# Mutations in a minibinder against a Bifidobacterium GCN5 N-acetyltransferase

Target, N-acetyltransferase GCN5 from Bifidobacterium: MAGIVFKGHADLPSAQVLRLYEDAGWTNYTNDPGKLMRALDGSLGVISVWDGDTLVGLARVVGDGETILYVQDILLLRDYQRRGLGLRLLTEVFDRYPSVRQKVLIADGTSELRAFYVACGLKPINELDCMAYCRFDV

Starting minibinder: SEKMNPEQREELLEEFALVQDEIPENIVLLDDEYYEKFYQIAMSFIKAHKENDLEEVKKVIKEAKEYLALLKEKVKEKKAREAQQ

Folding the sequences together gives this model.
């Protein structure tokens, strides 16, 4: 899509970041904007998606830059979905960390998200002869 | 083999990404058996794109489009069977 730009900069306008997370319905983050901005600042990398001066998406990754990459957030404004931007964004993320072998994430267990991540070359972890363990503290 | 220049690299990624965004609309309506080929197409693209292999990227995009057409046919067949019940 002409006019779409992917950037690797860390300084993002907080108002536009909040709008993006609000559009996604991620109220746990938008209820504490300071924490969200500190999380972005503390991440290994944030790749942002721009249509002109409008922030339309981002991907946020944590890790050590060497052995593991965890994709914590991947979001696009709803009006920008279904244009191939999600796959392009993940491709940009993975191209920036080409030597990292272990690439992981946790996502809602919907058919749509499974199909999206398979489109990006990911598999549900149970298909790889391993287990994932997690705990969500309240 | 011929390598992609940066403009071709981006244009072919956009083309592939549009196909890969459309396949989910169909494959979620079908049995899980269709996911292995879908995954293989994605992995083939990733490899060819990393290697800047122009002809292989074009080949994988063609394969993805053919697979999308197959999935649409399978969805149509499934809906026809369900309408007869």

All structures and binding outcomes described here are computed predictions, not experimental measurements.

1. Mutating binder tyrosine 39 to leucine and lysine 50 to aspartate is predicted to destabilize the complex severely. In the starting design, which remains the current lead, Tyr39 on helix 2 rests against target Val118, Gly121 and Lys123, while Lys50 only grazes target Pro98. The variant cannot be placed reliably on the target, possibly because leucine covers less surface than the aromatic ring.

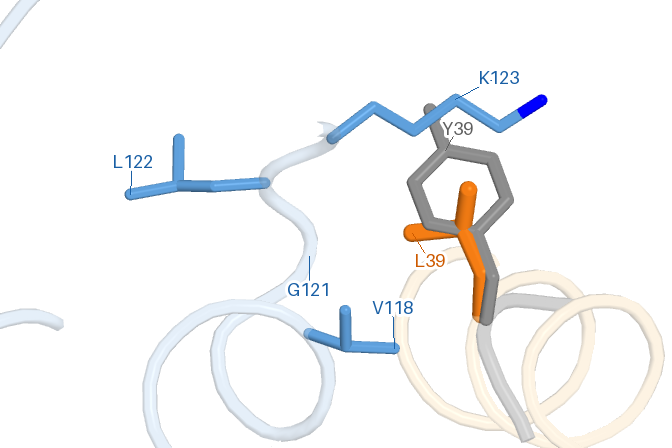
Tyrosine 39 to leucine, overlaid on the earlier pose near target Val118, Gly121, Leu122 and Lys123, with the old side chain gray, the new one orange and target residues blue. Each close-up shows one of several predicted models, with close polar atoms joined by dashes; the text counts only contacts that most of the models share.

2. Glutamate 14 to tryptophan with glutamate 25 to tyrosine, both in helix 1, is expected to reduce affinity sharply. Trp14 reaches target Ile4, Phe6 and Leu85, but gives up glutamate's salt bridge to target Arg88 and hydrogen bond to the Met1 backbone. Tyr25 hydrogen-bonds to target Arg82, while binder Arg9 loses its salt bridge to target Asp95. The added packing apparently cannot replace the polar interactions.

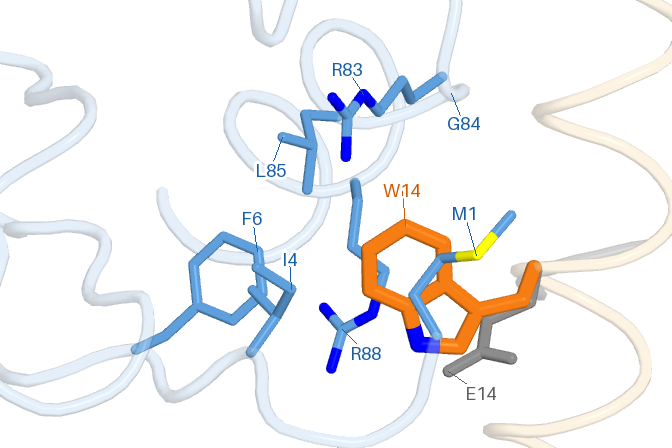
Glutamate 14 to tryptophan, with target Met1, Ile4, Phe6, Leu85 and Arg88.

3. Alanine 42 to asparagine plus lysine 50 to tyrosine is predicted to impair binding greatly. No dependable binding arrangement emerges. In the current lead, Ala42 of helix 2 meets target Ala119, a nonpolar contact that may leave little room for a larger, polar amide.

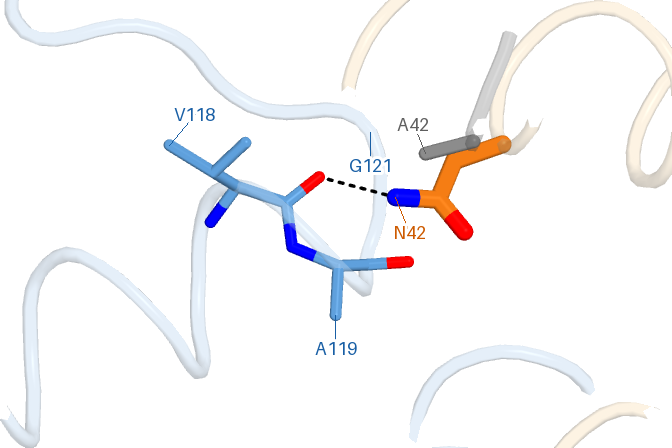
Alanine 42 to asparagine, with target Val118, Ala119 and Gly121.

4. With glutamate 10 to isoleucine and tyrosine 39 to glutamate, affinity is expected to fall steeply. Ile10 cannot keep the salt bridge from helix 1 to target Arg88. The binder shifts, and Glu39 pairs with target Arg114 and still touches Val118, but leaves Gly121 and Lys123. As in round 1, the ring's broad contact may be hard to replace.

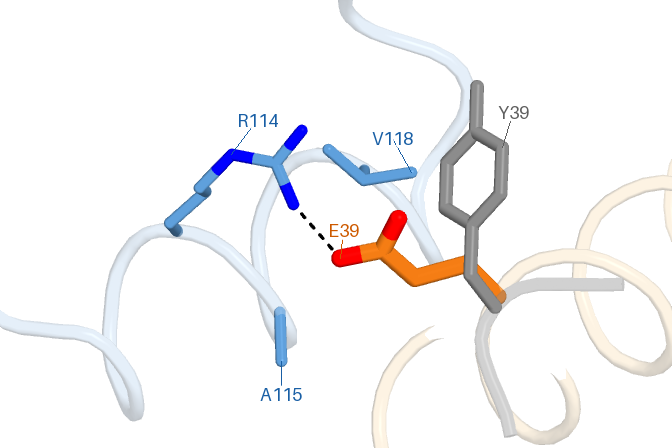
Tyrosine 39 to glutamate, with the old binder overlaid on the new pose beside target Arg114, Ala115 and Val118.

5. Phenylalanine 38 to leucine and isoleucine 46 to valine, both in helix 2, are together predicted to stabilize the complex. Leu38 keeps target Val118 and Ala119 but releases Ala115, and Val46, like isoleucine, only brushes target Cys120. Binder Pro24 gains target Phe116, and binder Val28 gains target Glu112. The smaller side chains may let helix 1 settle closer. Both mutations are carried forward in the current lead.

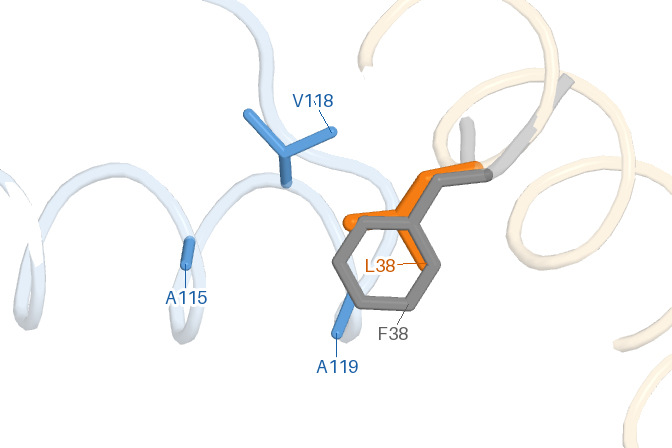
Phenylalanine 38 to leucine, with target Ala115, Val118 and Ala119.

6. Leucine 18 to valine with isoleucine 27 to leucine is predicted to destabilize the complex markedly. Leu18 lies against Arg83 in a target loop, which the shorter valine scarcely reaches. Position 27 loses a faint contact with target Ala115, and binder Val28 leaves target Glu112. These modest losses do not fully explain so large an effect.

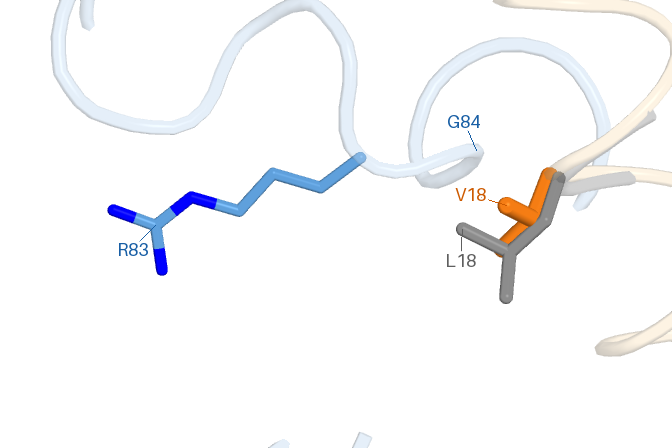
Leucine 18 to valine, with target Arg83 and Gly84.

7. Glutamate 36 to aspartate and valine 46 to proline are expected to reduce affinity. Asp36 keeps the charge but loses the salt bridge to target Lys123, presumably for lack of reach. Pro46 no longer touches target Cys120 and may distort helix 2, since proline cannot donate a backbone hydrogen bond. Binder Arg9 also separates from target Asp95.

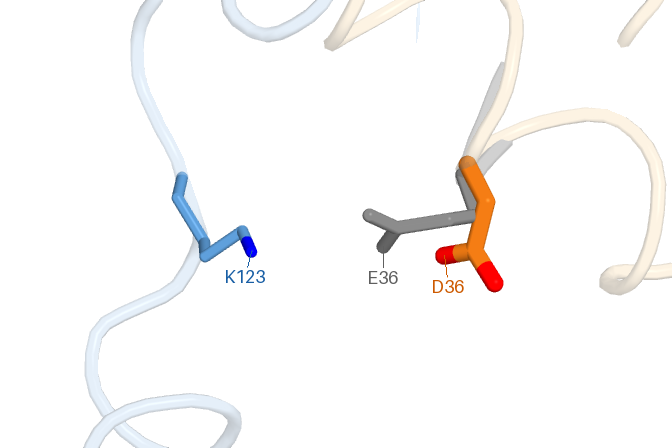
Glutamate 36 to aspartate, with target Lys123.

8. Proline 24 to asparagine, paired with leucine 38 to methionine, is predicted to impair binding. Asn24 retains target Ala115 but loses Phe116, suggesting that this patch prefers a nonpolar partner. Met38 reaches target Ala115, as phenylalanine did, and binder His49 engages target Thr91 and Asp95. Binder Asp21, meanwhile, loses a hydrogen bond to the target Arg82 backbone.

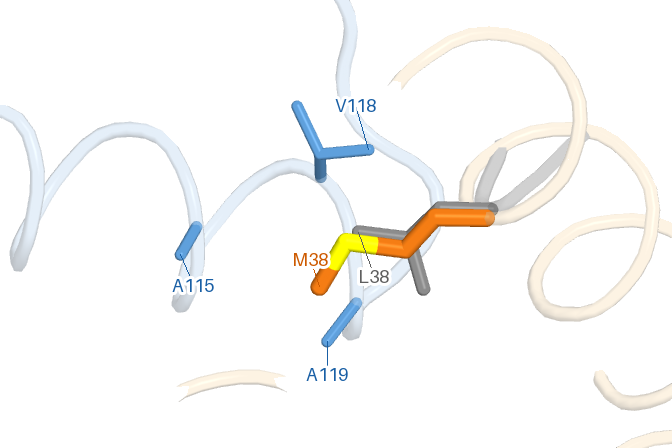
Leucine 38 to methionine, with target Ala115, Val118 and Ala119.

9. Aspartate 21 to glutamate with isoleucine 27 to serine is predicted to destabilize the complex. Asp21 on helix 1 accepts backbone hydrogen bonds from the target loop Arg82, Arg83 and Gly84. The longer glutamate bonds instead to the backbone of Gly84, Gly86 and Leu87, perhaps a poorer fit. Ser27 hydrogen-bonds to target Ser111 and Glu112, but binder Val28 loses both.

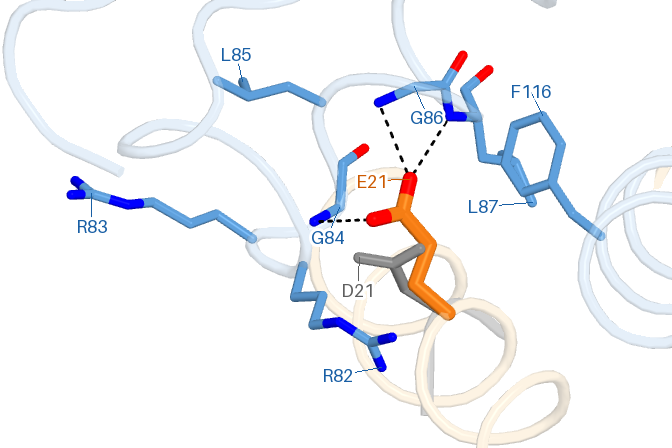
Aspartate 21 to glutamate, with target Arg82 through Leu87 and Phe116.

10. Leucine 13 to valine and aspartate 21 to phenylalanine are expected to reduce affinity drastically. Val13 preserves the helix 1 contacts with target Arg88 and Thr91. Phe21 leans on target Arg82, but its ring cannot form aspartate's hydrogen bonds to the loop, making it the likelier cause.

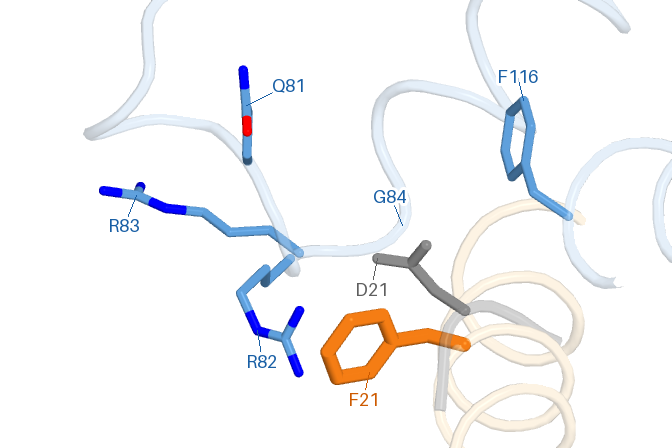
Aspartate 21 to phenylalanine, with target Gln81 through Gly84 and Phe116.

11. For glutamate 25 to lysine with alanine 42 to isoleucine, the prediction is severely impaired binding. In the current lead, Glu25 forms a salt bridge with target Arg82; lysine reverses the charge and loses the contact. The binder sits differently, with Ile42 against target Ala115 instead of Ala119. Charge repulsion and crowding could both contribute.

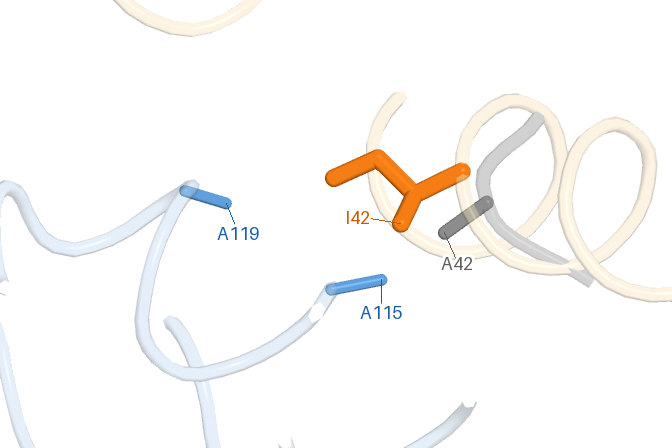
Alanine 42 to isoleucine, with the old binder overlaid on the new pose beside target Ala115 and Ala119.

12. Glutamate 14 to aspartate plus aspartate 21 to tyrosine is predicted to destabilize the complex strongly. Asp14 retains the salt bridge to target Arg88, though not the packing against it. Tyr21 hydrogen-bonds to target Arg82 but forfeits the loop backbone bonds, and binder Leu18 leaves target Arg83. The loop again seems to prefer a short carboxylate to a ring.

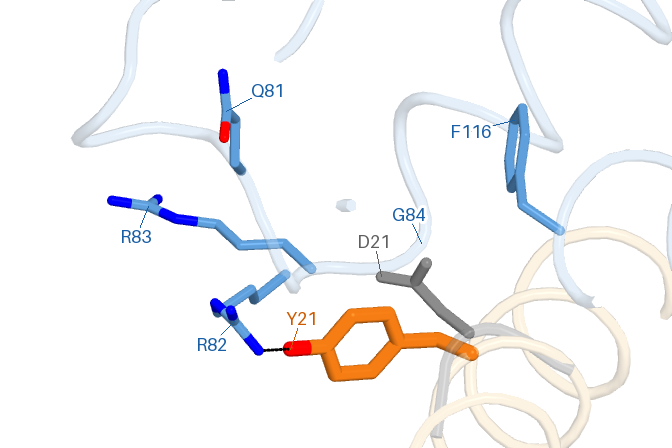
Aspartate 21 to tyrosine, with target Gln81 through Gly84 and Phe116.

13. Glutamate 25 to phenylalanine with valine 28 to arginine is expected to reduce affinity greatly. Phe25 touches target Arg82 but cannot pair with its charge. Val28 nestles against target Ser111 and Glu112, whereas the long arginine only skims Ser111. Binder Glu36 also comes near target Glu127, a potentially repulsive pairing.

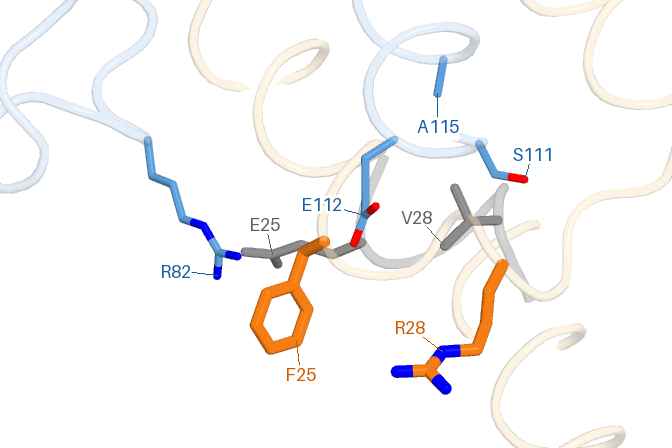
Valine 28 to arginine and glutamate 25 to phenylalanine, with target Arg82, Ser111, Glu112 and Ala115.

14. Valine 28 to isoleucine and alanine 42 to leucine are predicted to impair binding severely. Without a credible model of the complex, the new contacts are unknown. Both mutations add bulk where the binder meets a target helix, and rounds 3 and 11 also point to limited space at position 42.

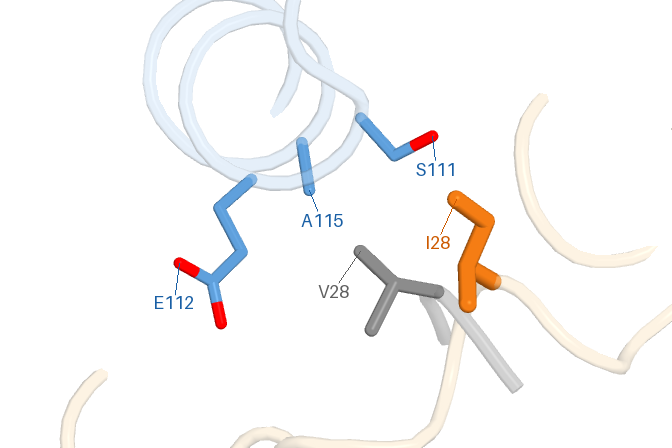
Valine 28 to isoleucine, overlaid on the earlier pose near target Ser111, Glu112 and Ala115.

15. Valine 19 to threonine with proline 24 to isoleucine is expected to enhance affinity. Neither residue at position 19 makes lasting target contact. Ile24 keeps target Ala115 and Phe116 and adds Ala119, plausibly filling this nonpolar patch better. Binder His49 gains target Thr91 and Asp95, although it also did so in round 8, and binder Asp21 gives up its bond to the target Arg82 backbone. Both mutations join the current lead.

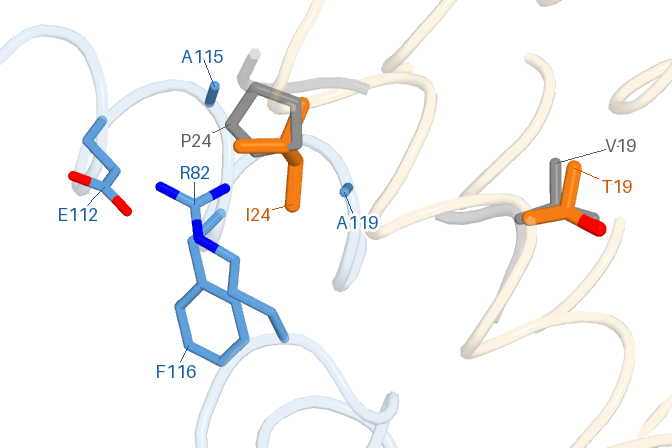
Proline 24 to isoleucine and valine 19 to threonine, with target Arg82, Glu112, Ala115, Phe116 and Ala119.

16. Alanine 17 to asparagine with tyrosine 35 to glutamine is predicted to destabilize the complex greatly. Gln35 keeps target Arg114 and Ala115 and adds a hydrogen bond to Arg114. Ala17 fits against target Gly84, Leu87 and Arg88, but asparagine loses Arg88. Binder Glu14 also loses its salt bridge to that arginine, and binder Phe16 leaves target Leu87, suggesting that Asn17 pushes helix 1 away.

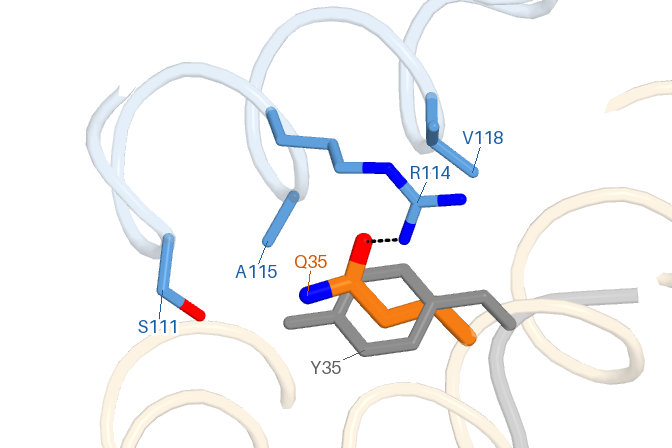
Tyrosine 35 to glutamine, with target Ser111, Arg114, Ala115 and Val118.

The best design comes from round 15 and carries Thr19, Ile24, Leu38 and Val46. Its interface is modelled with confidence, and it is predicted to bind far better than the starting design.

Final minibinder: SEKMNPEQREELLEEFALTQDEIIENIVLLDDEYYEKLYQIAMSFVKAHKENDLEEVKKVIKEAKEYLALLKEKVKEKKAREAQQ

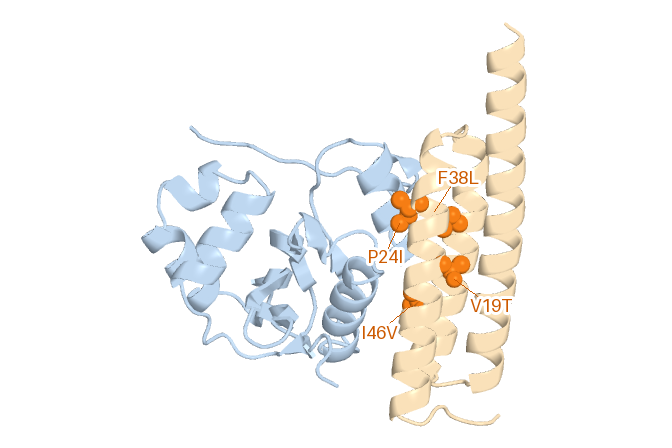
The final complex, with the target pale blue, the binder pale orange and side chains that differ from the start as orange spheres.

Because the mutations come in pairs, preferences at single positions are inferences. The predictions favor a close-fitting nonpolar core against target Leu87, Ala115, Phe116, Val118 and Ala119, with isoleucine at binder position 24, leucine at 38 and small alanines at 17 and 42. Nearby, they favor binder Leu18 against target Arg83, a compact Val28 against target Ser111, and the Tyr39 ring across target Val118 and the Gly121 to Lys123 loop.

Around this core, they favor binder Asp21 bonded to the backbone of target Arg83 and Gly84, and complementary charges: binder Glu10 and Glu14 with target Arg88, binder Glu36 with target Lys123, binder Asp32 with target Arg114, and binder Arg9 with target Asp95, the last two pairs untested by mutation. Binder Glu25, near target Arg82, also appears worth keeping. The predictions disfavor bulk at binder positions 17, 28 and 42, aromatic rings in place of the acids at 14, 21 and 25, changes of acid length at 21 and 36, and proline at 46.